# Fitting a nanobody to a bacterial protein-disulfide isomerase

The starting design was a 121-residue nanobody, modelled with all three CDRs against a protein-disulfide isomerase from Gammaproteobacteria. Every structure and binding outcome here came from computation rather than experiment.

Target sequence: MVKVHYFFDPMCGWCYGATYLLAAIAANTEIMLTLHPGGMIDNKAIEPNFRSHILANDERIAKMTGAQFGEKYIQRVKGNDEMILDSFITARAILTAKQLGIAPLDMLKAIQQAHYVDGKQVNHPEVLEELSAKLGLEGAQWHKAMNANLGIEQEEIQKSQLLMQKLQVHGYPTLILEVNNKFIVLPHTELYGKPDEWRKLVDSYIRSDSSTSQTNM

Starting nanobody: QVQLVESGGGMVQPGGSLRLSCAASGFTLSSYIMSWVRRAPGKGPEWVSTIRPRTGVASYADSVKGRFTISRDNAKNTLYLQMNSLKPEDTALYYCARGSYGFGPLDFDHWGQGTQVTVSS

A model of the two together, with the target as the first chain:
Amino acid sequence: MVKVHYFFDPMCGWCYGATYLLAAIAANTEIMLTLHPGGMIDNKAIEPNFRSHILANDERIAKMTGAQFGEKYIQRVKGNDEMILDSFITARAILTAKQLGIAPLDMLKAIQQAHYVDGKQVNHPEVLEELSAKLGLEGAQWHKAMNANLGIEQEEIQKSQLLMQKLQVHGYPTLILEVNNKFIVLPHTELYGKPDEWRKLVDSYIRSDSSTSQTNM
Amino acid sequence: QVQLVESGGGMVQPGGSLRLSCAASGFTLSSYIMSWVRRAPGKGPEWVSTIRPRTGVASYADSVKGRFTISRDNAKNTLYLQMNSLKPEDTALYYCARGSYGFGPLDFDHWGQGTQVTVSS
């Protein structure tokens, strides 16, 4: 059996840029994909003097990965309005969506779209509720589950951080393939903008594992 | 204004101990990924240790694991590195660094001035 561990953070720009690589993994029924939230930043406003650095890095991400940064987001970063990054409430939203039957990757993509393209304040509960509704969840059900799940994100983030410590990985995004109790860091950064090469690399690890190899791709 | 000020370096014999401090101002230290990074003579920066926001989970480079301990005092907004069983290879300028917003591994947006640690007989 082949497992892929995705260590990410909802507020990480490079993770947004890397998300398209996850499509090939999520579509492969021979792979068990697990998302591990990072907890990079705890509900803090970005300082005004670093907004230009964020824009420069986002431009680099766009050039390397093809990710789209929307005009509303760009104007929000350029502006003076408070911009709060919260890795914990967004992780709770992903975990709550999973509990209610929505793939964690689908909620992550919705959060990233809302933040990096639409310029929405994804730390706001009403924005997260809107996203859940777009994914087919009832608003009252969502609100109740989010409140009941207060604290679950800290537990899952801590588990993720302890696993990273065990595996000696330290950054986001990180993709680790687990096969026969061996862990292999996937070199995803070398394959940005090379989707055919990425797919071939992932497939090569599946084919080399005789216990999980199949011809149905 | 974000500032990081390291202190506690000095000269020590092999096998000795030092405790480094990093006083943070202008931000809440416990809300960010915080790291110690060192630069030995003639070498580039080497990551030493990291402590995570809120959870306090700590990670260490293999070269220091079991000898160094990262910690923080949230009331004093101060980061620490307890260094035990020091070796000549630990001689370096040690920096306190704050993790960057939304970037890859070992990205830092603020650094202190560094504090010198010298381990020699």
């Amino acid at each position: 059996m082949v497992k892929v561990h995705y260590f990410f953070d909802p507020m990480c720009g490079w993770c947004y840029g890397a998300t398209y690589l996850l499509a090939a993994i999520a579509a492969n029924t021979e792979i068990m994909l697990t998302l591990h939230p990072g907890g990079m930043i705890d509900n803090k406003a970005i300082e005004p003097n670093f907004r230009s650095h964020i824009l420069a890095n986002d431009e680099r991400i766009a050039k390397m990965t093809g990710a789209q940064f929307g005009e509303k987001y760009i104007q929000r970063v350029k502006g003076n309005d408070e911009m709060i990054l919260d890795s914990f409430i967004t992780a709770r939203a992903i975990l709550t969506a999973k509990q209610l039957g929505i793939a964690p990757l689908d909620m992550l993509k919705a959060i990233q779209q809302a933040h990096y393209v639409d310029g929405k304040q994804v730390n706001h509960p009403e924005v997260l509720e809107e996203l859940s509704a777009k994914l087919g969840l009832e608003g009252a059900q969502w609100h109740k589950a989010m409140n009941a799940n207060l604290g679950i994100e800290q537990e899952e983030i801590q588990k993720s951080q302890l696993l990273m410590q065990k595996l000696q990985v330290h950054g986001y995004p990180t993709l680790i393939l687990e096969v026969n109790n061996k862990f292999i860091v996937l070199p995803h950064t070398e394959l940005y903008g090379k989707p055919d090469e990425w797919r071939k690399l992932v497939d090569s690890y599946i084919r080399s594992d005789s216990s999980t190899s199949q011809t149905n791709m | 204004q974000v500032q990081l000020v390291e202190s506690g370096g000095g000269m020590v014999q092999p096998g000795g101990s030092l405790r480094l401090s990093c006083a943070a101002s202008g931000f809440t230290l416990s809300s960010y990924i915080m790291s110690w990074v060192r630069r030995a003579p003639g070498k580039g920066p080497e990551w030493v240790s990291t402590i995570r926001p809120r959870t306090g989970v700590a990670s260490y480079a293999d070269s220091v694991k079991g000898r160094f301990t990262i910690s923080r005092d949230n009331a004093k907004n101060t980061l620490y590195l307890q260094m035990n069983s020091l070796k000549p290879e630990d001689t370096a300028l040690y920096y306190c660094a704050r993790g960057s917003y939304g970037f890859g591994p070992l990205d830092f947006d603020h650094w202190g001035q560094g504090t010198q640690v010298t381990v020699s007989s």

Numbering is sequential along each chain, with no antibody scheme applied. CDR1 lay along the target's Met40 to Glu47 stretch. CDR2 reached from target Asp42 to the helix carrying Gln154 and Gln161, while CDR3 spread between target Phe50, Trp14 and Gly171. Each trial made one or more replacements in the best design so far, called the template, and was compared with it.

## Around target Met40, Asp42 and Phe50

Trial 1 combined Arg54→Lys and Ser59→Arg in CDR2 and gave a much poorer predicted binder. Binder Arg54 had formed a salt bridge with target Asp42 and rested against Phe88 and Gln154, whereas Ser59 only grazed the target. The variant could not be placed reliably. Lysine keeps the charge but lacks arginine's flat guanidinium group, which may have mattered, although the added bulk at 59 could equally have been responsible.

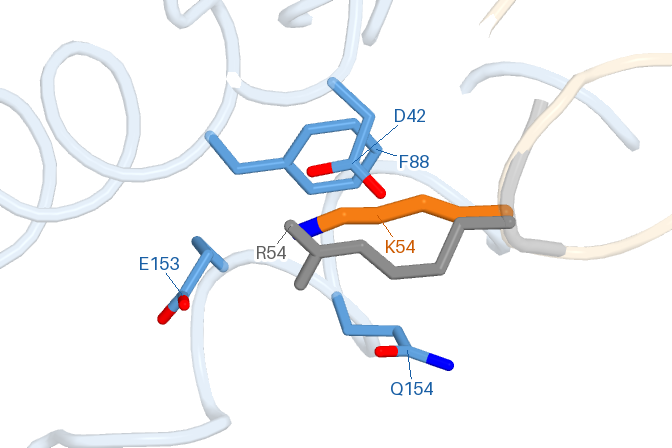
Arg54→Lys, overlaid on the earlier pose, with the old side chain gray, the new one orange, and target Asp42, Phe88 and Gln154 blue. In every panel, a dashed line is a polar contact in that particular model; the discussion ignores those that don't recur across predictions.

In trial 2, Tyr101→Ile in CDR3 left predicted binding about the same. Isoleucine kept tyrosine's contacts with target Ile46 and Leu85 and exchanged Ile41 for Phe50, while CDR1 lost hydrogen bonds to target Asp42 and Glu47. An aliphatic side chain apparently served this greasy patch about as well as a ring. The template stayed unchanged.

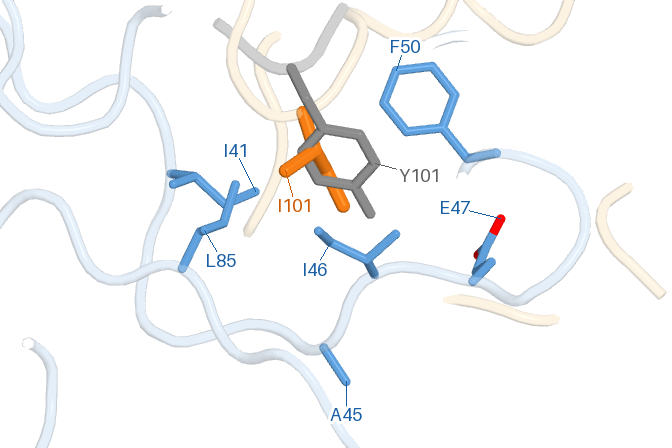
Tyr101→Ile beside target Ile41, Ile46, Phe50 and Leu85.

Trial 3, Ile33→Tyr in CDR1, was computed to be strongly unfavorable. Isoleucine had leaned on target Met40, and with tyrosine no dependable binding arrangement emerged. The rigid ring may have been too large for the space.

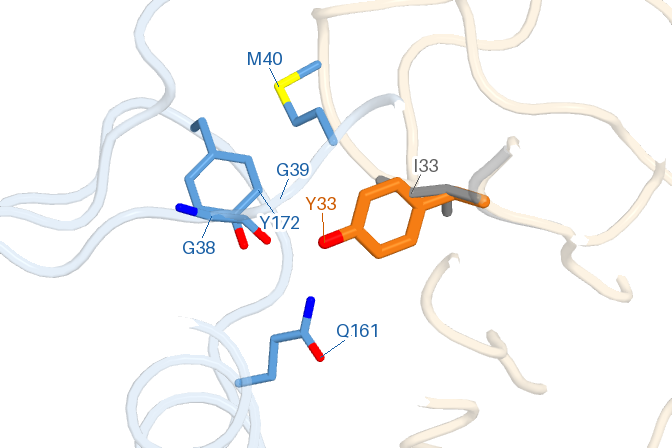
Ile33→Tyr, overlaid on the earlier pose, near target Gly39, Met40 and Tyr172.

Trial 4 introduced Ser100→Phe in CDR3, producing a better predicted binder that became the template. Serine had scarcely reached target Met40, but phenylalanine settled against Met40, Phe50, Ile54 and Leu85. Covering that hydrophobic cluster probably outweighed the loss of the hydrogen bond between binder Tyr32 and target Glu47.

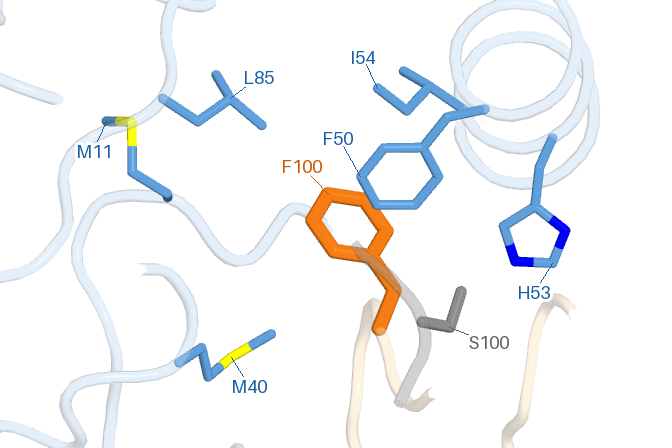
Ser100→Phe among target Met40, Phe50, Ile54 and Leu85.

Asp107→Ser, also in CDR3, made trial 5 a poorer predicted binder and was dropped. Neither residue contacted the target consistently, yet contacts disappeared elsewhere, including binder Tyr32 with target Phe50 and binder Asp109 with target His53. Aspartate may have helped shape the loop, though the contacts offered no direct explanation.

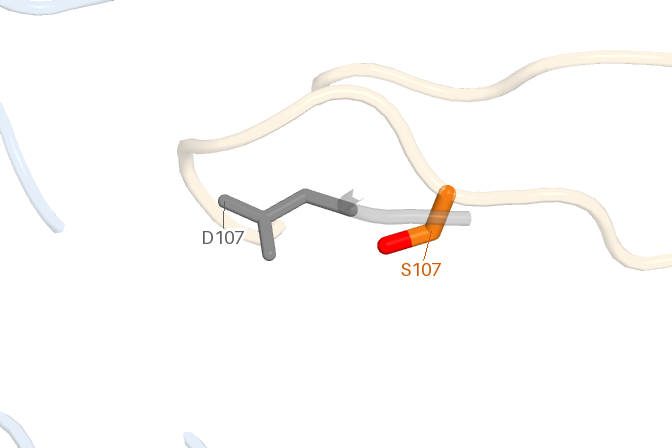
Asp107→Ser, with no target residue near enough to draw.

## CDR1 and CDR2 between target Asp42 and Gln161

In trial 6, Ser31→Glu in CDR1 was computed to be highly unfavorable. Serine had sat against target Asp42 and Lys44, sharing a backbone hydrogen bond with Asp42. The discarded variant had no convincing placement, plausibly because a longer, negative side chain crowded an acidic neighbor.

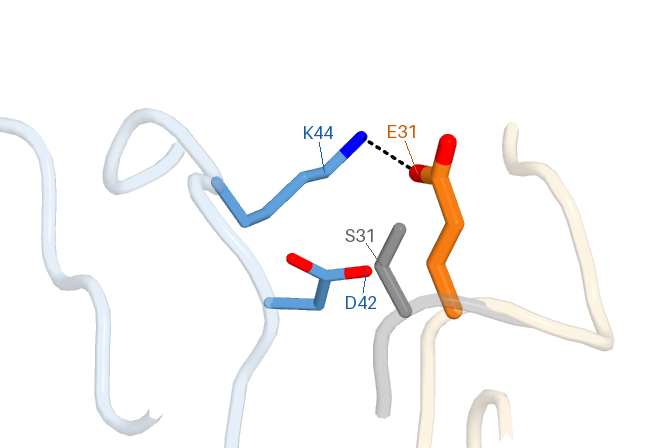
Ser31→Glu next to target Asp42 and Lys44.

Trial 7, Ile33→Met, was computed to be roughly neutral and was not adopted. Methionine retained target Met40 and also reached Tyr172, and binder Phe103 picked up target Thr189. A flexible chain seemed to fit where tyrosine had not, but the extra contacts brought no clear benefit.

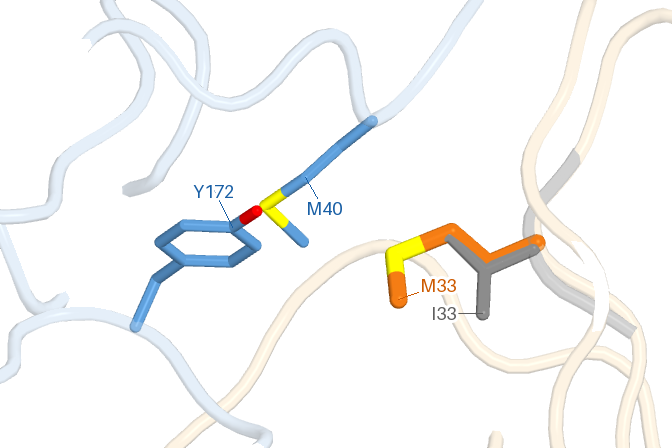
Ile33→Met with target Met40 and Tyr172.

With Ser31→Asn, trial 8 yielded a much poorer predicted binder, leaving the template in place. Asparagine still touched target Lys44 but lost the backbone hydrogen bond to Asp42. Since a neutral amide had failed as glutamate did, charge alone was an unlikely explanation. Serine's small size probably allowed the two backbones to meet.

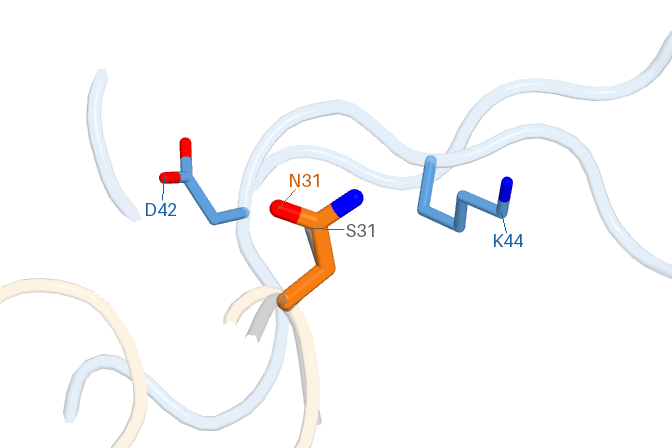
Ser31→Asn next to target Asp42 and Lys44.

Trial 9 paired Ile33→Met with Arg52→Leu in CDR2; the combination was computed to be favorable and became the template. Arginine had touched target Gln161 and hydrogen-bonded to Tyr172, whereas leucine lay against Ile157 and Gln161. Binder Met33 now contacted target Tyr172 and formed a backbone hydrogen bond with Met40, and binder Pro53 met target Gly39 and Phe88. Because Met33 alone had been neutral, the gain depended on Leu52, perhaps because a compact hydrophobic side chain let the loops sit closer. Whether leucine also needed Met33 went untested.

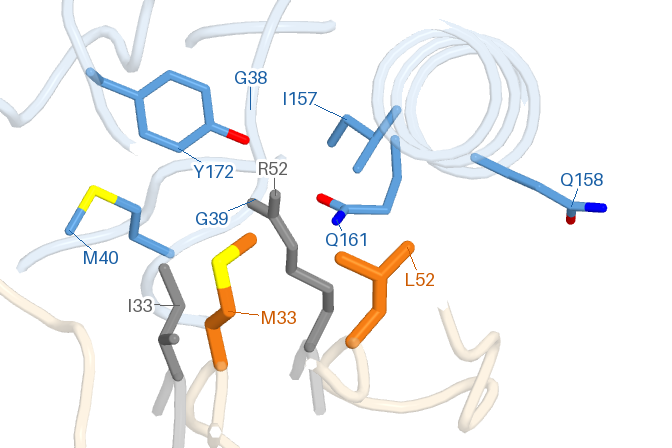
Arg52→Leu and Ile33→Met among target Gly39, Met40, Ile157, Gln161 and Tyr172.

## Toward target Trp14 and the His170 loop

Trial 10 made Pro105→Ile and Asp107→Ser in CDR3, giving a poorer predicted binder that was set aside. Proline had skimmed target His170 and Gly171, while isoleucine contacted Trp14. Binder position 107 remained marginal, and binder Tyr101 lost target Phe50 and Ile54. Removing proline may have loosened the loop, but Ser107 had already been unfavorable alone, so Ile105 could not be singled out.

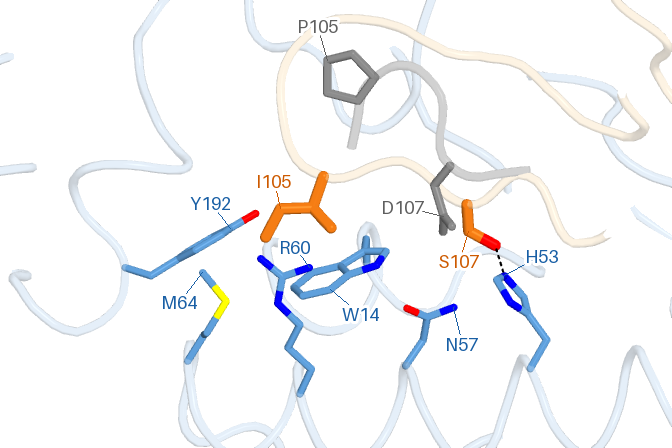
Pro105→Ile and Asp107→Ser, with the old binder overlaid on the new pose, near target Trp14, His53 and Asn57.

Leu106→Asp, the CDR3 replacement in trial 11, was computed to be strongly unfavorable and was not kept. Leucine had rested on target His170, but aspartate made no lasting contact. Binder Met33 also lost target Tyr172 and its backbone hydrogen bond with Met40, suggesting that leucine's nonpolar bulk had helped seat the wider interface.

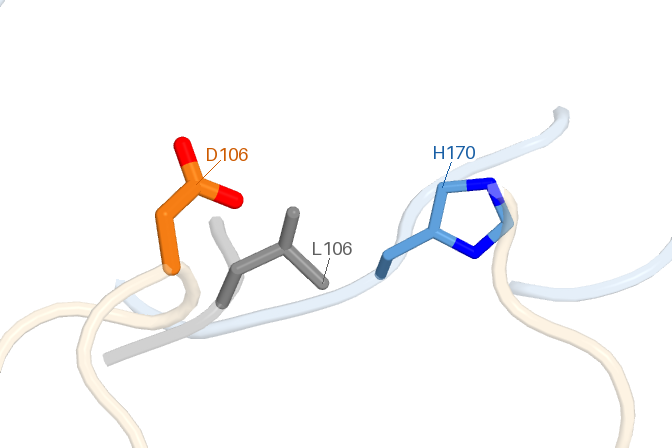
Leu106→Asp near target His170.

Trial 12 combined Met33→His with Thr50→Asn in CDR2 and produced a far poorer predicted binder, so neither was retained. Binder Met33 had engaged target Met40 and Tyr172, while binder Thr50 only brushed target Gln161. No reliable complex was obtained. Trouble with histidine's ring would echo the tyrosine result, although asparagine's share remained unknown.

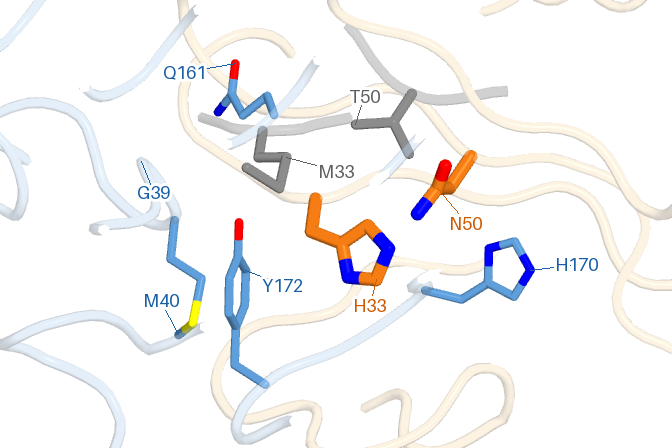
Met33→His and Thr50→Asn around target Met40, Gln161, His170 and Tyr172.

## The Phe50 helix and its surroundings

In trial 13, Phe100→Trp made little difference to predicted binding, and phenylalanine stayed. In this template it contacted target Ile41, Phe50 and Leu85. Tryptophan kept Phe50 and Leu85 and reached Met11 and Met40 in place of Ile41. The patch appeared to accept either aromatic without rewarding extra size.

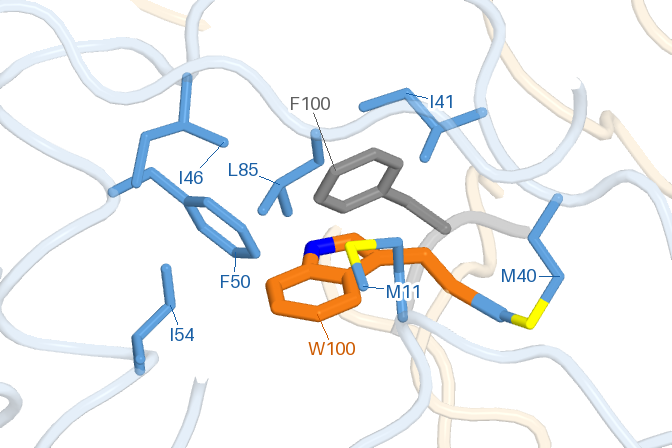
Phe100→Trp among target Met11, Met40, Ile41, Phe50 and Leu85.

Together, Tyr101→Leu and Gly104→Asp in CDR3 made trial 14 a much poorer predicted binder, and both were discarded. Tyrosine had by then lain against target Gly13, Phe50, His53, Ile54 and Asn57, but leucine found no stable partner. Binder position 104 shifted from the fringe of target Gly171 and Tyr172 to that of Trp14 and Arg60. Isoleucine had been tolerated at 101 in an earlier setting, so losing glycine's flexibility was as plausible a cause as losing the ring.

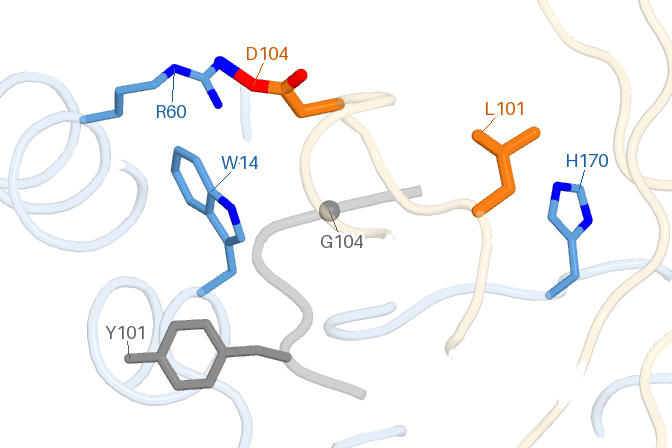
Tyr101→Leu and Gly104→Asp, with the old binder overlaid on the new pose, near target Trp14, Arg60 and His170.

Trial 15, Arg54→Gly with Gly99→Glu in CDR3, was computed to be highly unfavorable and was rejected. Glycine gave up arginine's salt bridge to target Asp42, hydrogen bond to Gln154 and contact with Phe88. Binder Glu99 pressed against target Met40, which glycine had hardly reached. Either the missing interactions or a charge against nonpolar surface could have explained the decline.

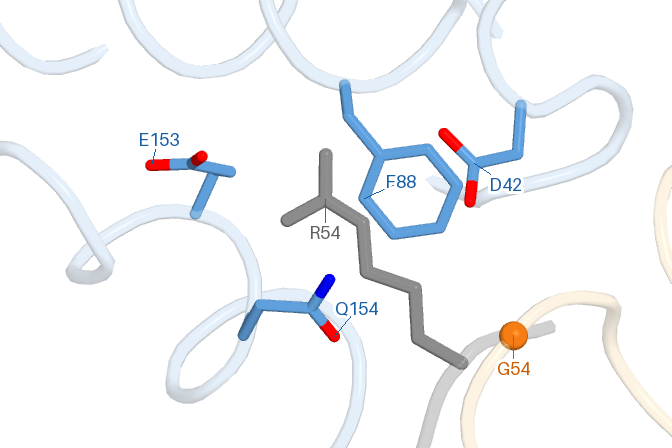
Arg54→Gly beside target Asp42, Phe88, Glu153 and Gln154.

Met33→His and Arg54→Glu, in trial 16, gave a far poorer predicted binder, and the template stood. With no trustworthy placement, new contacts could not be assigned. Glutamate may have repelled target Asp42, arginine's former partner, but histidine also replaced the methionine beside target Met40 and Tyr172, so the effects were inseparable.

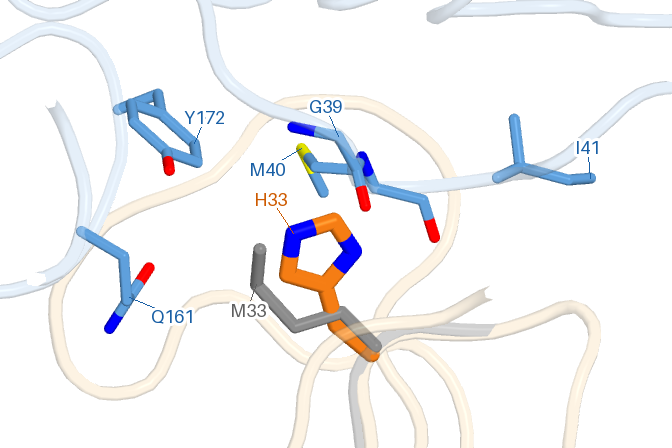
Met33→His, overlaid on the earlier pose, near target Gly39, Met40 and Tyr172.

Trial 17, Asp109→Tyr in CDR3, was computed to be favorable and was kept. Aspartate had contacted target Phe50 and His53. Tyrosine preserved those contacts, added Asn49, and hydrogen-bonded to Glu47 and the Phe50 backbone. A ring tipped with a hydroxyl likely suited this aromatic surface and its acidic edge better than a carboxylate did. Elsewhere, binder Phe103 gained target Tyr192.

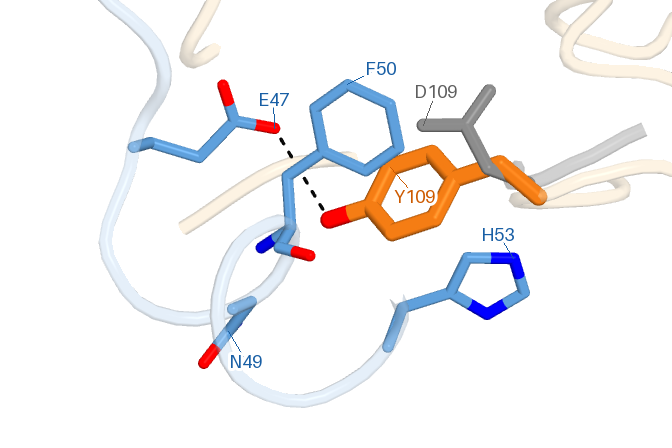
Asp109→Tyr against target Glu47, Asn49, Phe50 and His53.

## The whole interface

The best design came from trial 17 and carried Ile33→Met, Arg52→Leu, Ser100→Phe and Asp109→Tyr. It was a much better predicted binder than the start, with a confidently modelled interface.

Final nanobody: QVQLVESGGGMVQPGGSLRLSCAASGFTLSSYMMSWVRRAPGKGPEWVSTILPRTGVASYADSVKGRFTISRDNAKNTLYLQMNSLKPEDTALYYCARGFYGFGPLDFYHWGQGTQVTVSS

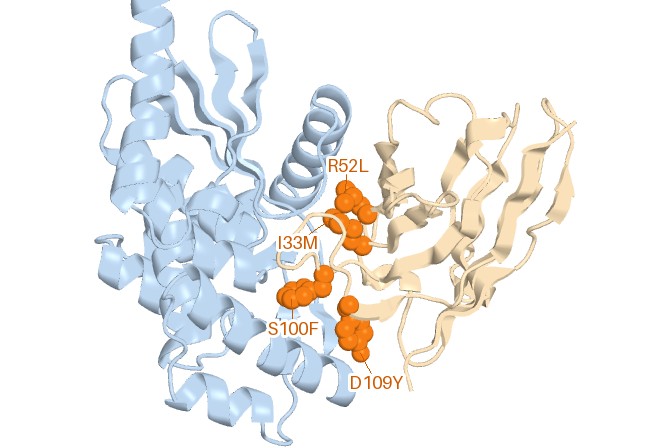
The final complex, with the target pale blue, the binder pale orange and the replaced side chains as orange spheres.

The predictions favored a binder with a large aromatic at 100, covering target Met40 and Phe50, and a tyrosine at 109, combining ring contacts with hydrogen bonds near target Glu47. They also favored backbone pairing with target Met40 and Asp42, supported by a small serine at binder position 31 and a flexible methionine at 33 alongside leucine at 52. Binder Arg54 and Arg98 supplied salt bridges to target Asp42 and Glu47, although Arg54 was never replaced alone and Arg98 was never varied.

In the binder, the predictions argued against longer polar side chains at 31, rings at 33, aspartate in place of Leu106 and serine in place of Asp107, even though that last position hardly met the target.